The binder covers a mostly helical surface of a DUF2218 domain-containing protein from Actinomycetes. Hydrophobic side chains from the helices and a strand lie here alongside histidines, charged residues and a little loop backbone.

Target sequence: MTVAERWTARAAVATSVGERYAKQLASHLGHKAEVREEAEGRRVVLGDGSCLLVPGGAGLELRAEASSPESLAGVQHVVGSHLERFGRRDALVVVWTGPDA

The binder is a nanobody (VHH) that starts as: EVQLVESGGGLVQPGGSLRLSCAASRFKLFLYAMYWVRQAPGKGLEWVSEINQIFGYIKYPDSVKGRFTISRDNAKNTLYLQMNSLRPEDTAVYYCAAIDLSRDDYGIDAIDYRGQGTLVTVSS

Folding the sequences together gives this model.
Amino acid sequence: MTVAERWTARAAVATSVGERYAKQLASHLGHKAEVREEAEGRRVVLGDGSCLLVPGGAGLELRAEASSPESLAGVQHVVGSHLERFGRRDALVVVWTGPDA
Amino acid sequence: EVQLVESGGGLVQPGGSLRLSCAASRFKLFLYAMYWVRQAPGKGLEWVSEINQIFGYIKYPDSVKGRFTISRDNAKNTLYLQMNSLRPEDTAVYYCAAIDLSRDDYGIDAIDYRGQGTLVTVSS
Repeated sequence: MTVAERWTARAAVATSVGERYAKQLASHLGHKAEVREEAEGRRVVLGDGSCLLVPGGAGLELRAEASSPESLAGVQHVVGSHLERFGRRDALVVVWTGPDA
Repeated sequence: EVQLVESGGGLVQPGGSLRLSCAASRFKLFLYAMYWVRQAPGKGLEWVSEINQIFGYIKYPDSVKGRFTISRDNAKNTLYLQMNSLRPEDTAVYYCAAIDLSRDDYGIDAIDYRGQGTLVTVSS
């Protein structure tokens, strides 16, 4: 581990409706969490971490970060499980690459 | 398999203090909303504290607010309840409990895991 203060993970979810899922995630989680608009998408703030939701042409990219691997795992769990539930009809599966320090 | 083990209960006089501990094994506390609940003799379960690390909140009902403090030690994977200014009506079996953060519904009826409990008796 070369950087102790920031841990990241990413997932690329293949879907033709990535913007719709990003809006759904941000709306749903925004009942309990801060959501920030950024140039690339919406960032959901979760404790000491966050997940940026980046819709694109081939789907939806998730960029999770946190200040510890434990917090990162929590961010991944919350965002990933909610997206998989919303996308159950589309058989969405969220596969994370990382964590990277 | 997930285990939650409570300890720290006992007999204490009114106005006294106790600290309860809940040791978790085979899961990480920060992936769950964690609770202390209690059951007084002849009564149902009553929620007395909640801590949610990912959504960043701690909650207490009015009956214990200002007297009880929930906390956690992630390195020891242990949940605590500091109980001050104890009253006879606080007499109960205290349980720690967990609800997975992937759920949308929370509350006493949604508990995924609960320990065996530790008895607190507040009596002269």

Numbering is sequential along each chain, without an antibody scheme. Nothing here is measured: the structures are computed, and each outcome reflects how a prediction model judges the interface. Every candidate is made from the reference, the best design so far, and compared with it. Mutations are always in the binder.

## Candidate 1

I54F enlarges a CDR2 residue that rests against target L46, G74 and V78 and shares a backbone hydrogen bond with target G47. The candidate ranks worse than the starting design. It cannot be placed reliably, perhaps because the site is too tight for a ring.

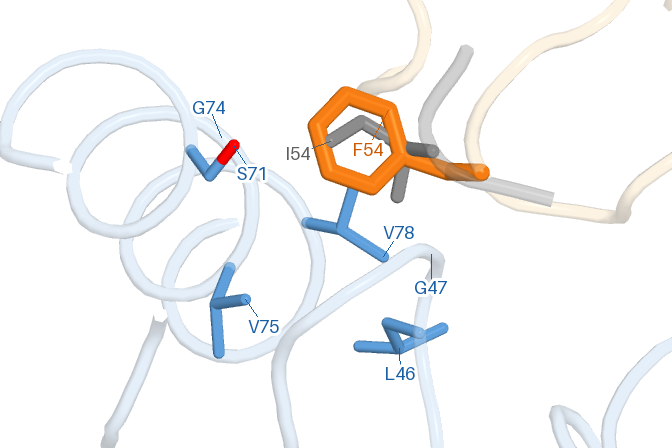
I54F with target L46, G47, G74 and V78 (old side chain gray, new orange, target blue). Dashes in these pictures mark polar contacts in a single prediction; some don't hold up in repeat predictions, and the text doesn't count them.

## Candidate 2

I54W/Y106R puts a larger ring at the same site and replaces the CDR3 tyrosine lying against target K32. Predicted affinity falls. No dependable pose emerges; crowding by tryptophan and repulsion between arginine and the lysine are both plausible.

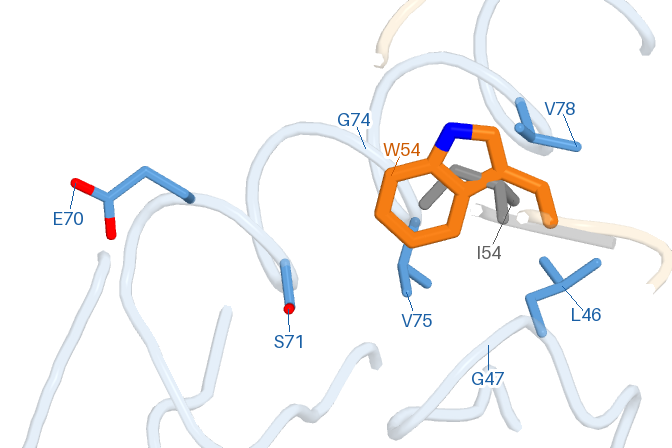
I54W among target L46, G47, G74 and V78.

## Candidate 3

G56N/S102A changes a CDR2 glycine with no stable contact and a CDR3 serine that has a backbone hydrogen bond with target R85. The pair is predicted to boost binding and becomes the reference.

N56 meets target G47 and hydrogen-bonds to its backbone, while A102 keeps the R85 bond and leans on target H77. Binder L31 gains target A73, and binder L101 loosens from target V78. Either the added hydrogen bond or alanine's fit against the helix could explain the gain.

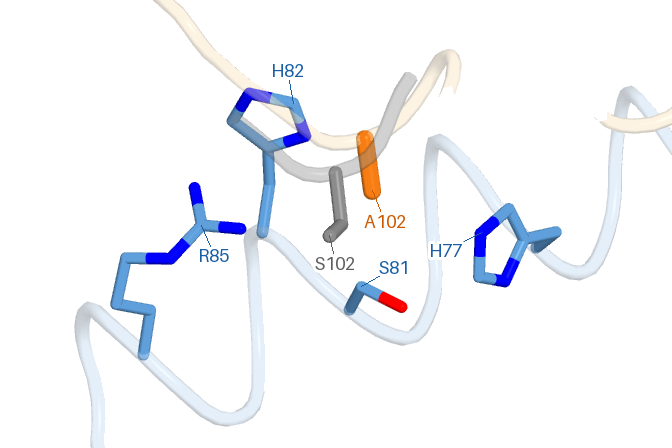
S102A beside target H77, S81, H82 and R85.

## Candidate 4

A102S/R103N restores serine next to target H77 and R85 and replaces a CDR3 arginine with no lasting partner. The result ranks far worse. S102 trades H77 for target S81 and makes backbone hydrogen bonds with target H82 and R85. Binder L101 regains target V78, but binder N56 loses its bond to target G47, so a shift in CDR3 may be unsettling CDR2.

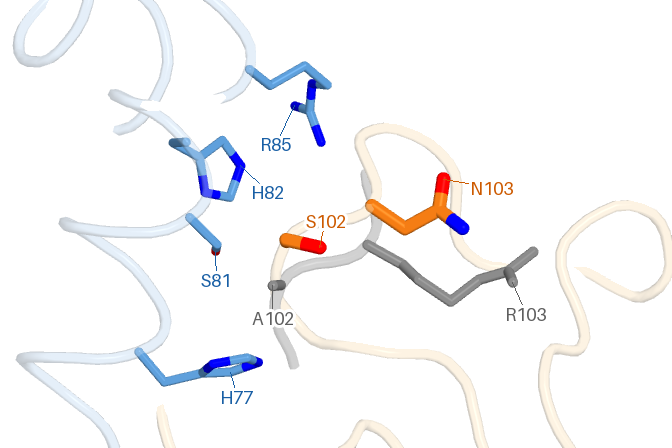
A102S/R103N near target H77, S81, H82 and R85.

## Candidate 5

N56D/D100T alters the asparagine bonded to target G47 and the CDR3 aspartate hydrogen-bonded to target H77. Predicted affinity falls sharply, and the pose is uncertain. Both bonds may suffer: aspartate lacks asparagine's donor group, and threonine lacks aspartate's charge and reach.

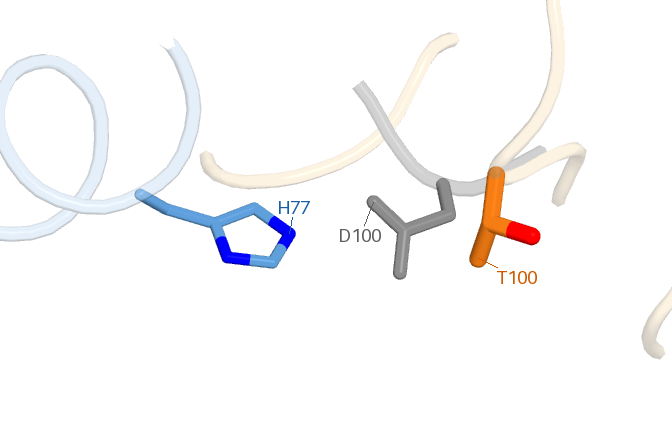
D100T by target H77, with the variant overlaid on the reference pose.

## Candidate 6

L31T/F55Q makes two hydrophobic residues polar. In CDR1, L31 touches target A73 and H77; in CDR2, F55 nestles among target L29, K32, A33 and L46. The change is predicted to diminish binding greatly. No trustworthy pose remains, and lost nonpolar burial at either site is a likely cause.

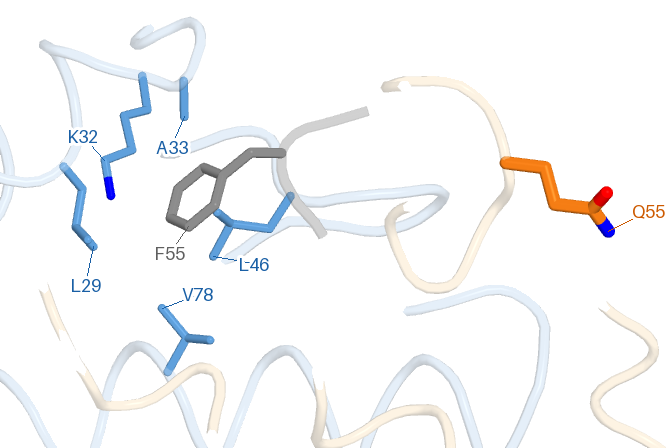
F55Q overlaid on the reference pose, with target L29, K32, A33 and L46.

## Candidate 7

F55L/Y106T removes the ring from that same pocket, along with the tyrosine that now only grazes target K32. This candidate ranks far worse. L55 retains only K32, T106 has no stable partner, and binder N56 leaves target G47. Leucine may fill the pocket too poorly to hold CDR2 in place, though Y106T could contribute.

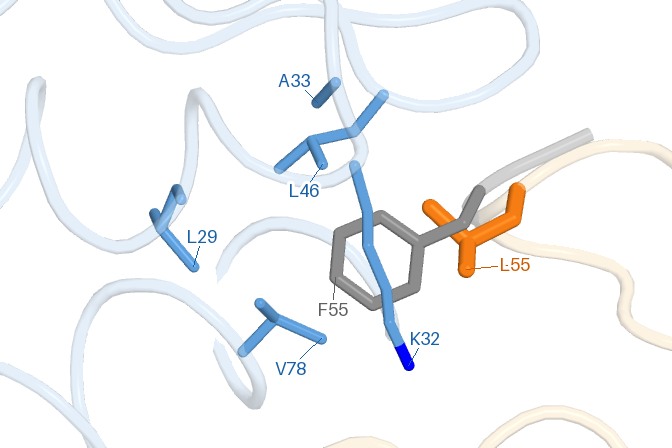
F55L facing target L29, K32, A33 and L46.

## Candidate 8

F55W/D100L enlarges the pocket's ring and replaces the aspartate bonded to target H77. Predicted affinity falls steeply. The model finds no convincing placement; tryptophan may be too bulky, and leucine's side chain cannot hydrogen-bond to histidine.

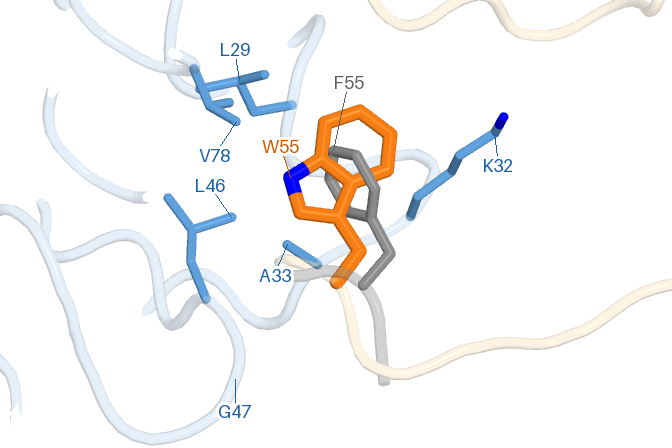
F55W with target L29, K32, A33 and L46.

## Candidate 9

F30R/A102I changes the CDR1 ring lying on target E70 and A73, and the alanine against target H77 and R85. The pair ranks far worse, leaving no reliable contacts to inspect. Arginine might seem suited to E70, but it gives up the ring, and branched isoleucine may crowd the helix.

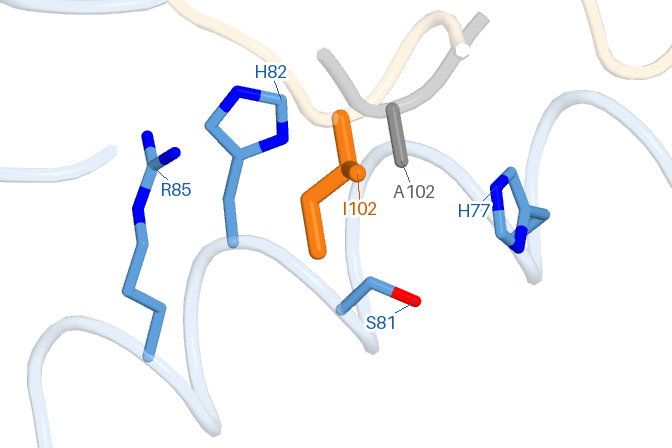
A102I next to target H77, S81, H82 and R85.

## Candidate 10

I54Q puts an amide where the reference's isoleucine touches target L46, G74, V75 and V78. This alone is predicted to diminish binding severely. The pose is unresolved, probably because this nonpolar patch offers a buried amide little in return for the water it sheds.

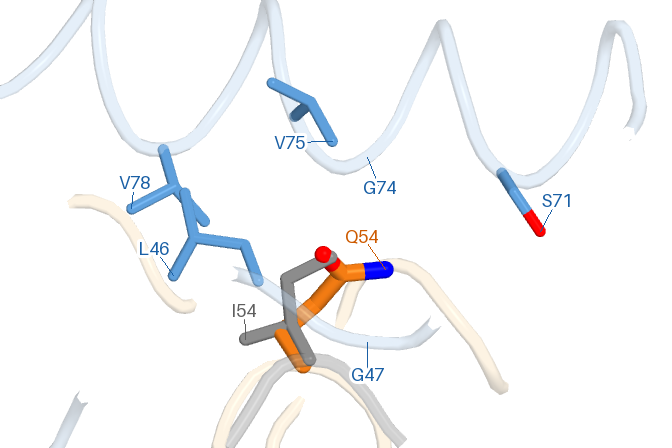
I54Q among target L46, G74, V75 and V78.

## Candidate 11

F55Y/R103D adds a hydroxyl to the ring contacting target L29, K32, A33 and L46, and reverses a charge that has no steady partner. Predicted affinity is essentially unchanged, so candidate 3 remains the reference. Y55 keeps those contacts except target L29, and D103 stays unengaged. The mutations may each be neutral, or they may cancel.

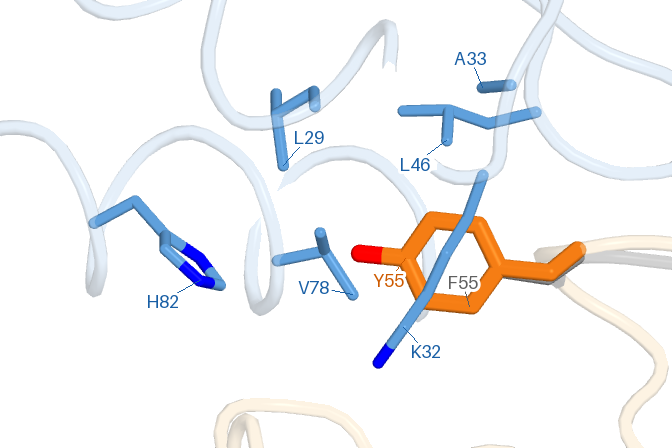
F55Y near target L29, K32, A33, L46 and H82.

## Candidate 12

D104G removes a CDR3 side chain that hydrogen-bonds to target H28 and H82 and forms a salt bridge with target R85. The candidate ranks far worse and has no credible pose. The carboxylate probably anchors CDR3, although glycine's flexibility may add to the damage.

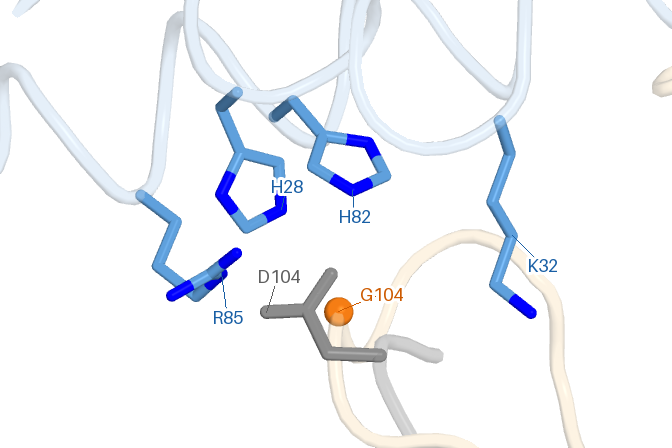
D104G with target H28, K32, H82 and R85.

## Candidate 13

N56T/D104Q swaps that same aspartate for a neutral amide and shortens the residue bonded to target G47. Predicted affinity falls a long way. Q104 holds no stable contact and T56 only brushes G47, while binder L101 returns to target V78. Polarity without charge seems insufficient at 104, though the loss at 56 may share the blame.

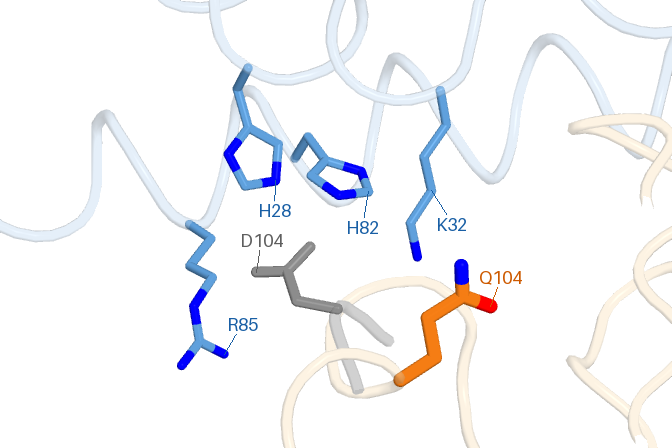
D104Q beside target H28, K32, H82 and R85.

## Candidate 14

F30S/L101G trims the ring on target E70 and A73 and a CDR3 leucine that skims target V78. Together they are predicted to diminish binding heavily. The placement is uncertain; lost CDR1 packing or a floppier CDR3 could be responsible.

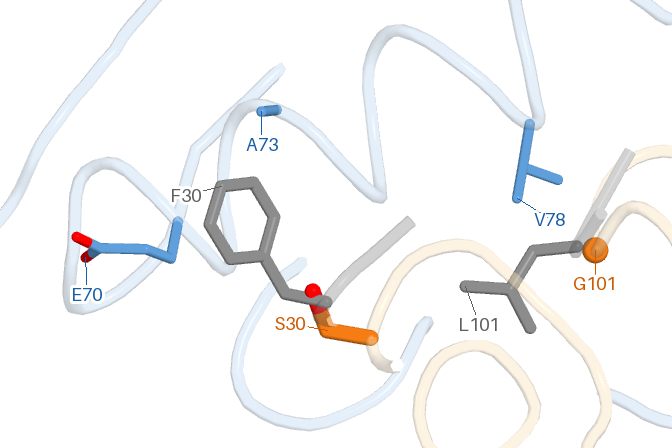
F30S/L101G with target E70, A73 and V78.

## Candidate 15

F30H/I108L puts a polar ring by target E70 and A73 and reshapes a CDR3 residue without a persistent contact. It ranks better, and both mutations carry forward. H30 keeps E70 but leaves A73, L108 remains unengaged, and binder D104 settles against target H28. Histidine may suit the acidic neighbor better, but an indirect effect of L108 is also possible.

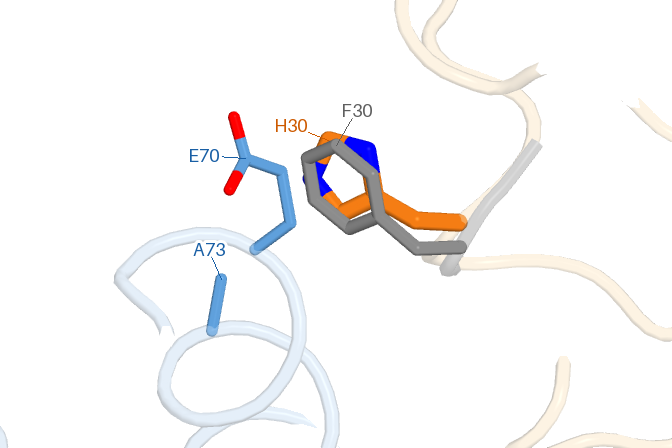
F30H next to target E70 and A73.

## Candidate 16

F55Y, now alone, modifies the ring among target L29, K32, A33 and L46. Predicted affinity rises, making this the reference. Y55 again keeps all but target L29. Binder D104 gains a backbone hydrogen bond with target K32 and stops packing against target H28, suggesting a favorable adjustment of CDR3. In candidate 11, R103D may have masked the benefit, or the benefit may depend on F30H/I108L.

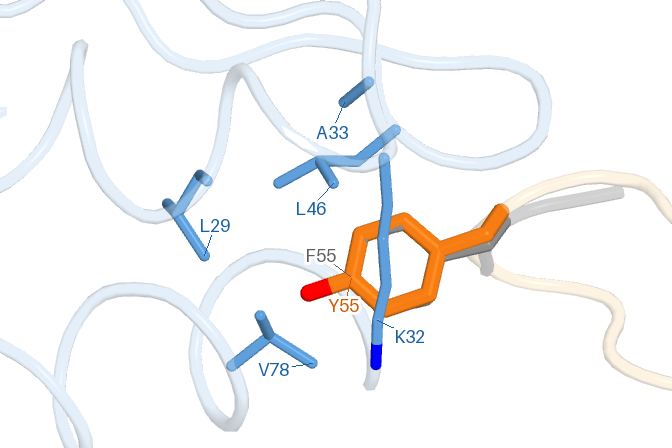
F55Y among target L29, K32, A33, L46 and V78.

## Candidate 17

H30Y/Y55F enlarges the ring at target E70 and takes the hydroxyl off the ring at target K32, A33 and L46. The pair ranks worse. Y30 adds target A73 and F55 keeps the tyrosine's partners, but binder D104 loses its backbone bond with K32. This fits the idea that Y55 supports that bond, although H30Y may also matter.

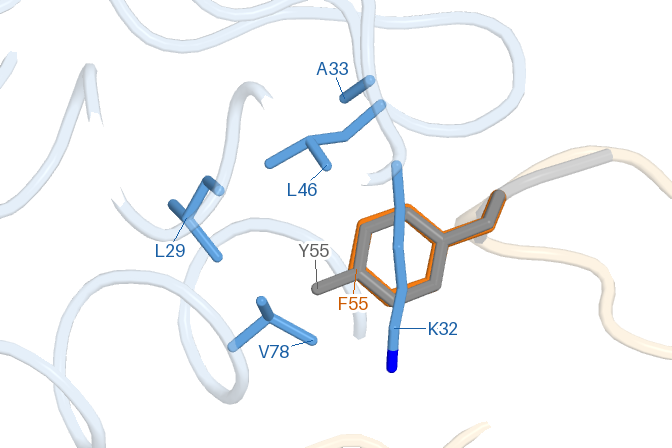
Y55F with target L29, K32, A33 and L46.

## Candidate 18

L29I/Y106F changes the binder's own L29, a CDR1 residue with no regular target contact, and the tyrosine at the edge of target K32. The combination is predicted to boost binding and becomes the reference. I29 stays unengaged, while F106 now lies against K32. The less polar ring may suit the lysine's hydrocarbon stem, though I29 could help by shaping CDR1.

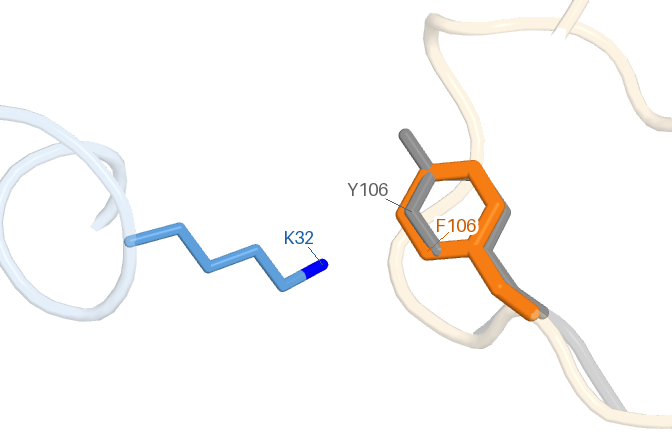
Y106F beside target K32.

## Candidate 19

F106L replaces that ring on target K32 with a branched side chain. Predicted affinity falls sharply, and the reference stands. L106 makes no lasting contact, which suggests that the position needs the reach and flat face of a ring.

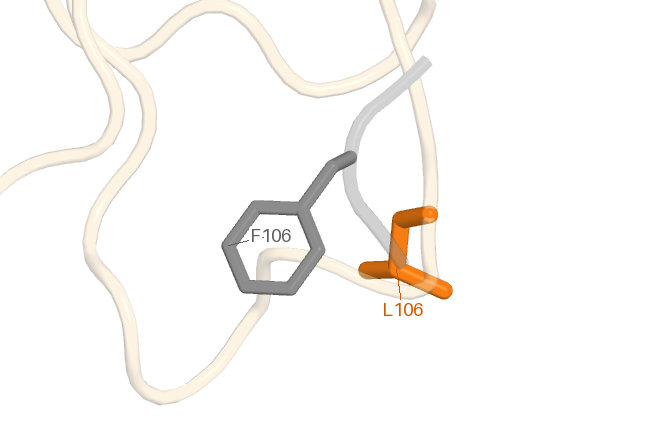
F106L, with the reference binder overlaid on the new pose.

## What the target favors

Candidate 18 is the best design overall and ranks far better than the start. It carries L29I/F30H/F55Y/G56N/S102A/Y106F/I108L.

Final sequence: EVQLVESGGGLVQPGGSLRLSCAASRFKIHLYAMYWVRQAPGKGLEWVSEINQIYNYIKYPDSVKGRFTISRDNAKNTLYLQMNSLRPEDTAVYYCAAIDLARDDFGLDAIDYRGQGTLVTVSS

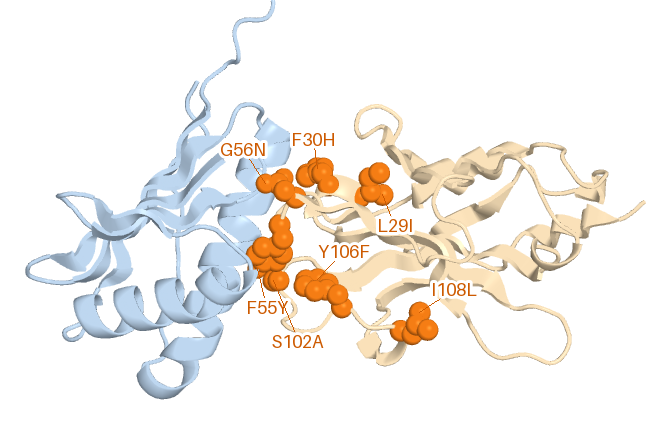
The final complex, with the target pale blue, the binder pale orange and side chains that differ from the start as orange spheres.

The final interface is confidently modelled, and single mutations give the clearest lessons. The predictions favor aliphatic I54 on target L46, G74, V75 and V78, and a single aromatic ring at 55, preferably tyrosine, against target K32, A33 and L46. In CDR3 they favor the carboxylate of D104 among target H28, H82 and R85, and an aromatic ring at 106 along target K32.

Evidence elsewhere comes from paired mutations and is less certain. It favors the N56 amide at the backbone of target G47, and a modest ring such as H30 by target E70. Around target H77, it favors hydrophobic L31, hydrogen-bonding D100 and small A102. Binder I29 and L108 have no demonstrated benefit of their own.

The predictions argue against a ring or an amide at 54, loss of the aspartate at 104, and leucine at 106. More tentatively, they discourage leucine, glutamine or tryptophan at 55, and bulk at 102.